Student: One target arginine stands out at this site, on a helix rich in glutamates. The target is a bacterial 8-oxo-dGTP diphosphatase: MEPIKVTAAIIIKNGKVFIAQRSKDDELSGKWEFPGGKIESGETPQQCLKRELFEEFGIETKILDYFGESIFDYGNKPIHLLSYFAEHLSGELILQVHQNYKWIESGELDKIDWAAADIELAEQLKQRLTK

The starting binder is a nanobody: EVQLLESGGGEVQPGGSLRLSCAASGFTISSALMSWYRQAPGKQREWVSEINVFGITSYAESVKGRFTISRDNAKNTLYLQMSSLRAEDTAVYYCAKVVRLSHDNEKIHWGQGTLVTVKP

In silico complex, binder last:
């Protein structure tokens, strides 16, 4: 059973981390995630992430360094989450998928009601951003 | 309410051509990931082609060079131009709207299907 390859963006602006709240139609409605999406045929992870951020928020981004990965299984739905830092270049944030978004302090990363697939990434990021 | 209505199926000779149409209502087709799937008798439904919101297209290996996906935003209609048809292309063809819900989840809205039969 091969994991579904999914990208996630870590966008930091003015010292704060971008997070988004899953759609009302999702089984995990109300949970938070690092936004991204499933890699389509013929895409690199970076191409996927740039496309997904435009589709989901109407923003143009520059995809920066790879951050890390995790694998999480929701019960016969194994997810391989690949994360990259990204820079917001232009465009006003518009919610086209998610029901809300926030810019949070790094110290708040362990206080967010994360979707389970995002918990490990959030822990890794908090450790990275604090000494 | 999302509705997808396929048409254009029928019988063709090997080597022939057909154009399938999918009339969409309840949403703007250019704002969605649109796909074609097919299901041959006794087989699982399989992905054929897709067109994303940027207009980038992709195809299953078995149909590359023979099938072309496109859309007409003014008519809110998705197309599949099929050429050089073979017996193994015989299937019910389904239009699909793919709705993202999160980075790891999606919902697929299916049409009713249109039958394509390539005579032996």

How should I read its variants?

Tutor: Every structure and outcome here is computed, and none is measured in a laboratory. Numbering runs sequentially along each chain, with no antibody scheme, making that arginine Arg51. Each variant is compared with the baseline, the best design so far.

Student: What does R100K do in the binder's CDR3?

Tutor: Predicted affinity increases greatly, and this becomes the baseline. Arg100 forms salt bridges with target Glu40 and Glu52, while Lys100 pairs with Glu52 and Glu55 and rests against Val97. Both lie near the target's positive Arg51, so the benefit may come from placing a more compact charge among the helix glutamates.

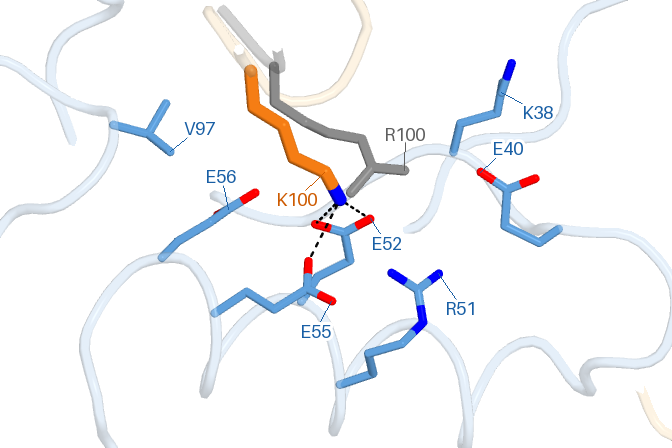
R100K near target Glu40, Arg51, Glu52 and Glu55, with the old side chain gray, the new one orange and target residues blue. Here and below, any dashes link polar atoms that lie close in one sampled model; a bond that most other predictions lack is treated as absent in the text.

Student: And E106R, in the same loop?

Tutor: It is predicted to bind better and is kept. Glu106 pairs with target Lys38; Arg106 pairs with Glu40 instead, and binder Val53 gains contact with target Gln96. These gains apparently outweigh having a positive charge near Lys38.

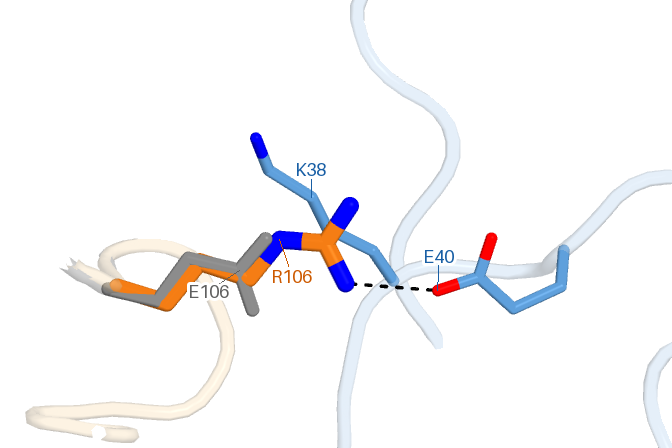
E106R beside target Lys38 and Glu40.

Student: What about F54P in CDR2?

Tutor: That comes out behind in the prediction. The binder's Phe54 lies against the target's own Phe54, plus Gly58 and Gln96. Proline only grazes that target ring, and binder Val53 loses Gln96, suggesting that this patch needs broader cover.

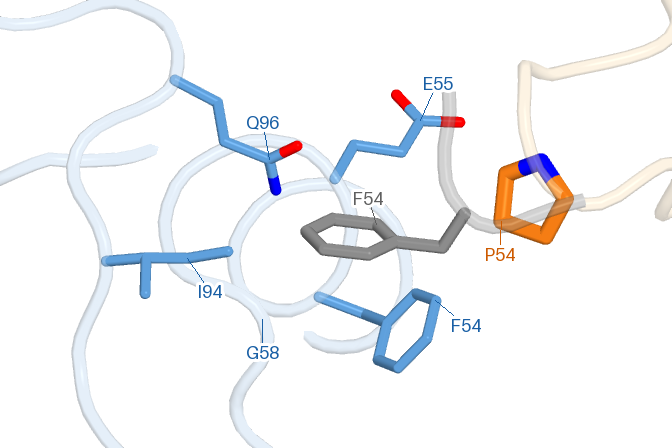
F54P facing target Phe54, Gly58 and Gln96.

Student: Next door, how does V53Y fare?

Tutor: The change is predicted to be advantageous and carries forward. Tyrosine retains valine's contact with target Gln96 and also reaches Glu55, so its larger surface may help. Elsewhere, binder Glu61 gains a backbone hydrogen bond with target Gly42.

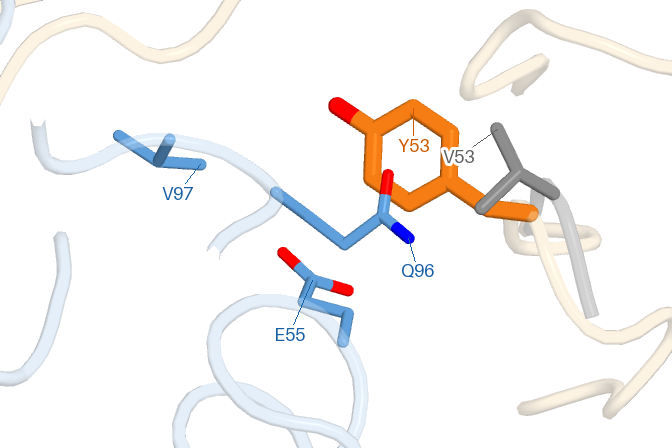
V53Y beside target Glu55 and Gln96.

Student: What happens with S58R, also in CDR2?

Tutor: Predicted affinity decreases. Ser58 sits against target Arg51. Arginine keeps that contact and adds a salt bridge to target Glu43, but brings like charges together. Binder Tyr37 and Trp47 also lose interactions with target Glu40, and binder Glu50 loses its bridge to Arg51, probably costing more than the new pair provides.

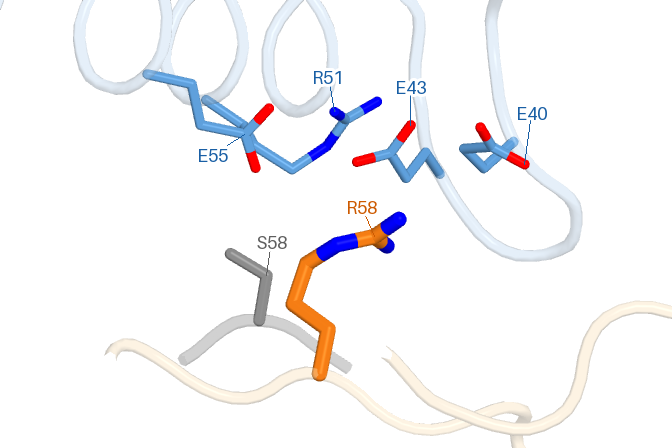
S58R near target Glu40, Glu43 and Arg51.

Student: And S58G?

Tutor: By the model, it is less likely to bind, so serine stays. Glycine gives up the contact with target Arg51, and the backbone bond to target Gly42 disappears. A small, neutral side chain may be what fits here.

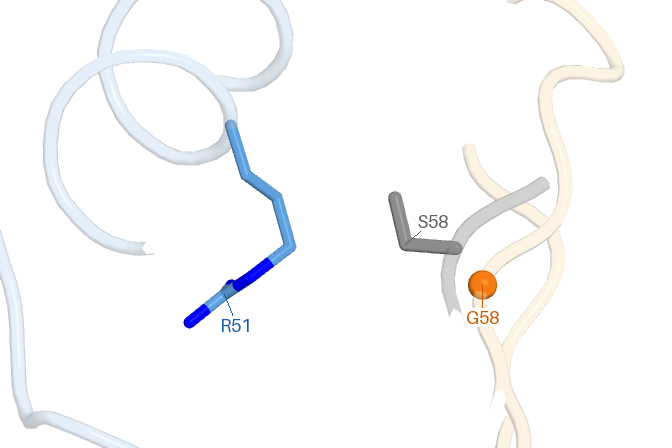
S58G beside target Arg51.

Student: Back in CDR3, what does H103T do?

Tutor: It is predicted to bind worse. His103 nestles among target Val6, Glu33, Gly36, Leu81 and Asp118, hydrogen bonding to Asp118. Threonine finds new hydrogen bonds to Glu33 and the target backbone but loses Leu81 and Asp118, so it seems too short for the pocket.

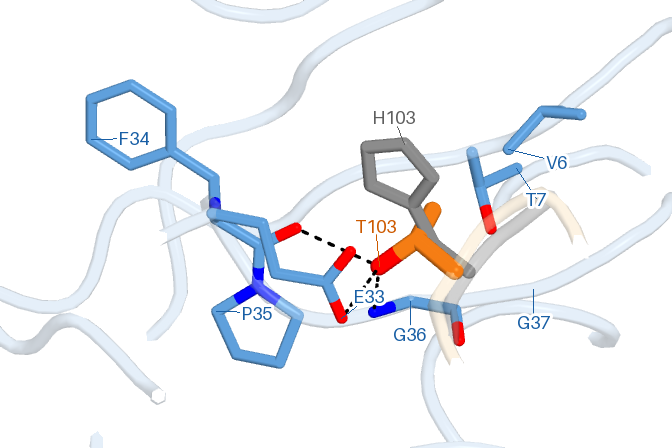
H103T among target Val6, Glu33, Phe34 and Gly36.

Student: How about S102K?

Tutor: Predicted affinity decreases sharply. Ser102 touches and hydrogen bonds to target Arg22. With lysine, the binder cannot be placed reliably, so crowding or repulsion from Arg22 is only a plausible explanation.

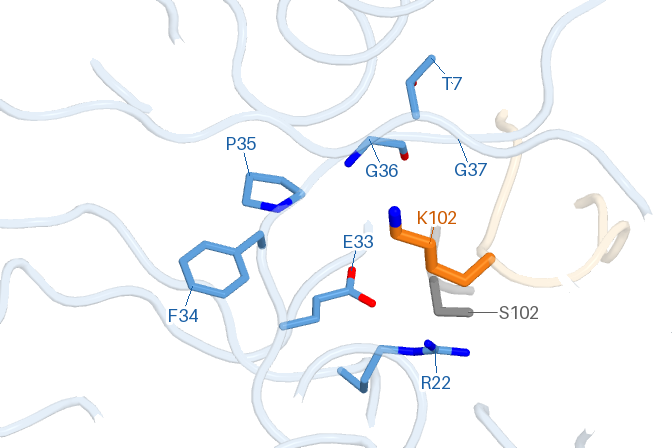
S102K near target Arg22 and Glu33.

Student: What does Y53I give?

Tutor: It falls far behind in the prediction. Isoleucine retains target Gln96 but loses Glu55, while binder Phe54 and Glu61 lose target Gly58 and Gly42, respectively. Like valine, it branches close to the backbone and may lack the reach of tyrosine's ring.

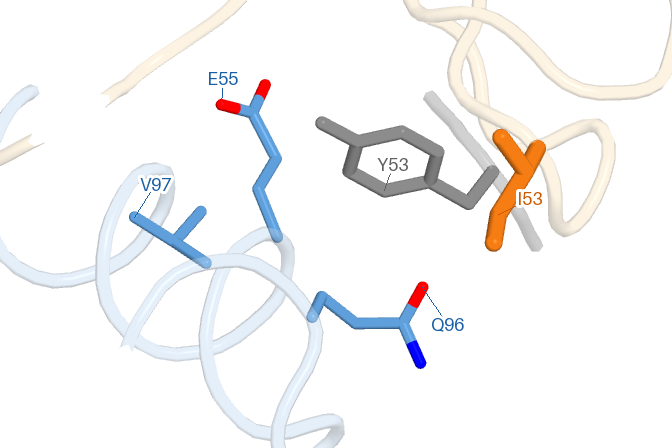
Y53I beside target Glu55 and Gln96.

Student: And L101N in CDR3?

Tutor: The change is predicted to be very damaging. Leu101 lies along target Ser23, Asp25 and Asp26, with a backbone hydrogen bond to Ser23. Asparagine merely brushes target Val97, and the binder shifts, gaining other contacts but losing interactions with Glu40 and Arg51. Leucine's nonpolar bulk may help hold the binder in position, even against a polar loop.

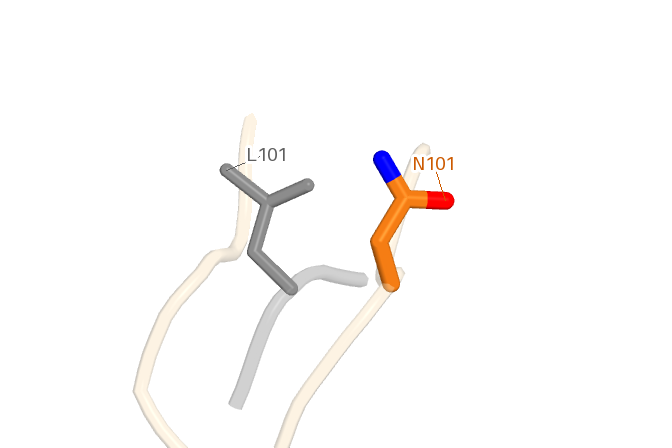
L101N, with the old binder laid onto the new pose.

Student: What about E50Q in CDR2?

Tutor: This variant is predicted to bind worse. Glu50 forms a salt bridge with target Arg51 despite lying near the negative Glu55. Glutamine hydrogen bonds to Glu55 but gives up the bridge, and the backbone bond to target Gly42 goes too. Pairing with Arg51 seems worth some repulsion.

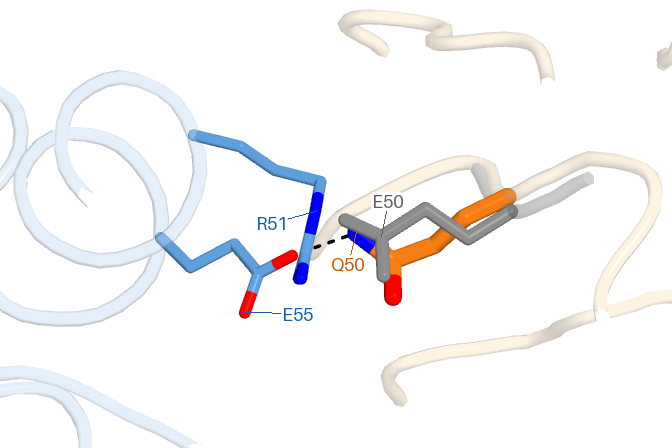
E50Q near target Arg51 and Glu55.

Student: How does I56R fare in that loop?

Tutor: It comes out ahead in the prediction and becomes the baseline. Like isoleucine, arginine leans on target Phe54, and it adds a salt bridge to Glu60. Binder Phe54 also gains target Ile94. Arginine's long stem probably preserves the packing while its tip reaches the acid.

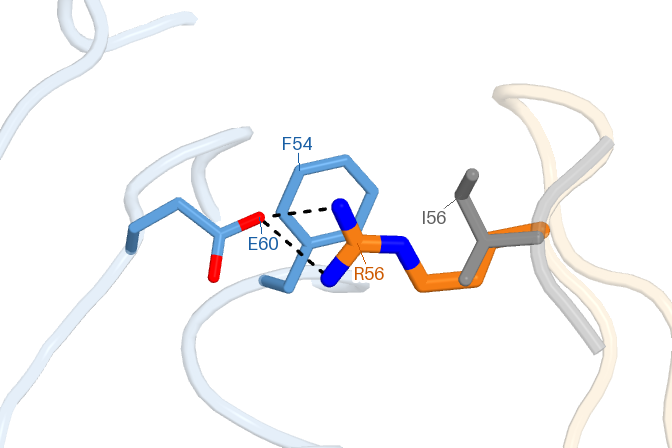
I56R beside target Phe54 and Glu60.

Student: What happens with S102M?

Tutor: The model makes it much less likely to bind. Serine's hydrogen bond to target Arg22 gives way to no dependable arrangement at all. Methionine is neutral, so charge cannot explain both replacements; size or the missing hydroxyl could.

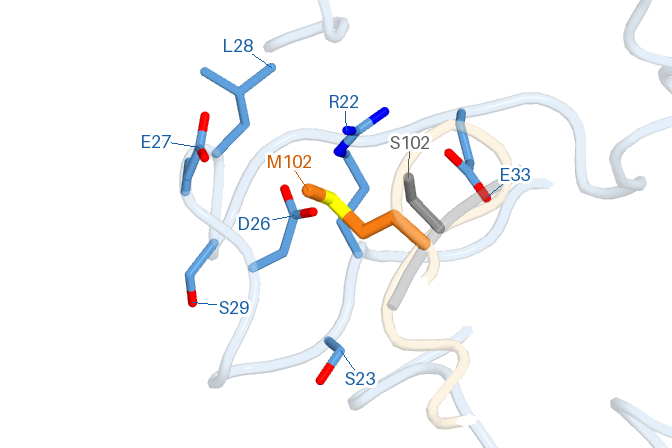
S102M laid onto the earlier design's pose, near target Arg22, Ser23 and Glu33.

Student: And H103R?

Tutor: It is predicted to be tolerated, with about the same outcome, so histidine stays. Arginine keeps the pocket contacts and forms salt bridges with target Glu33 and Asp118. However, it approaches the target's positive Arg22, and binder Leu101 loses packing against Ser23, which may cancel the gains.

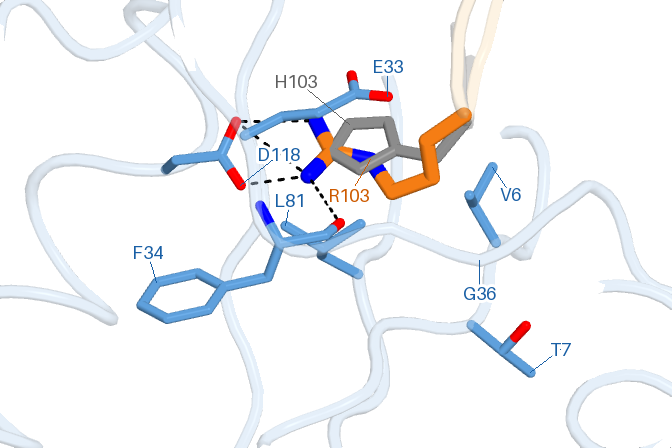
H103R among target Val6, Glu33, Leu81 and Asp118.

Student: What does F54N do?

Tutor: Predicted affinity decreases steeply. The baseline's ring spans target Phe54, Glu55, Gly58, Ile94 and Gln96, whereas asparagine retains only Phe54. As with proline, a smaller residue seems unable to cover this partly hydrophobic patch.

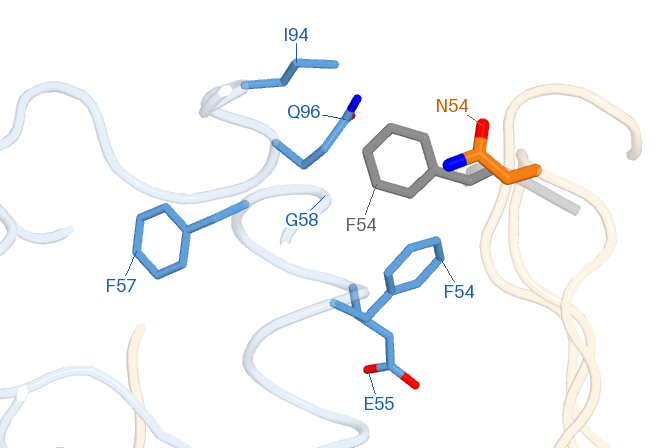
F54N facing target Phe54, Gly58, Ile94 and Gln96.

Student: Which design is best overall?

Tutor: The one combining R100K, E106R, V53Y and I56R. Its interface is confidently modelled, and it is predicted to bind far better than the start: EVQLLESGGGEVQPGGSLRLSCAASGFTISSALMSWYRQAPGKQREWVSEINYFGRTSYAESVKGRFTISRDNAKNTLYLQMSSLRAEDTAVYYCAKVVKLSHDNRKIHWGQGTLVTVKP

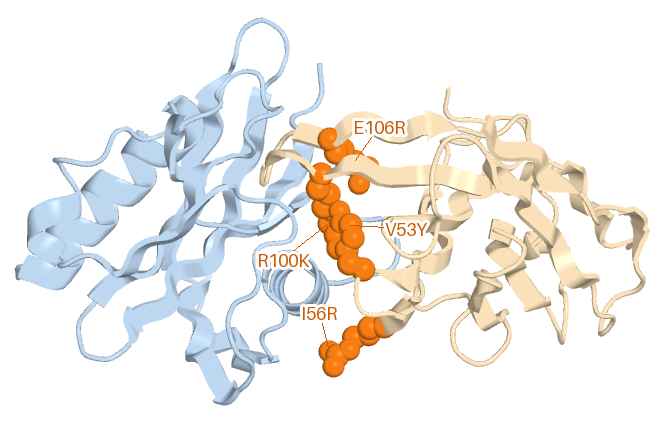
The final complex, with the target pale blue, the binder pale orange and side chains that differ from the start as orange spheres.

Student: So what does this target want from a binder?

Tutor: The predictions favor positive side chains placed to meet its glutamates: Lys100 at Glu52 and Glu55, Arg106 at Glu40, and Arg56 at Glu60. Beside target Arg51, they prefer the binder's acidic Glu50 and small Ser58.

They also favor aromatic rings at binder positions 53 and 54, near target Gln96, and leucine at 101 against the target's Ser23 loop. Ser102 suits target Arg22, while histidine or arginine at 103 reaches target Leu81 and Asp118.

They argue against enlarging Ser102, shortening His103, swapping the CDR2 rings for smaller side chains, or putting asparagine at 101. Around Arg51, they disfavor neutralizing binder Glu50 or placing arginine or glycine at 58. An extra salt bridge appears most useful when the surrounding contacts survive.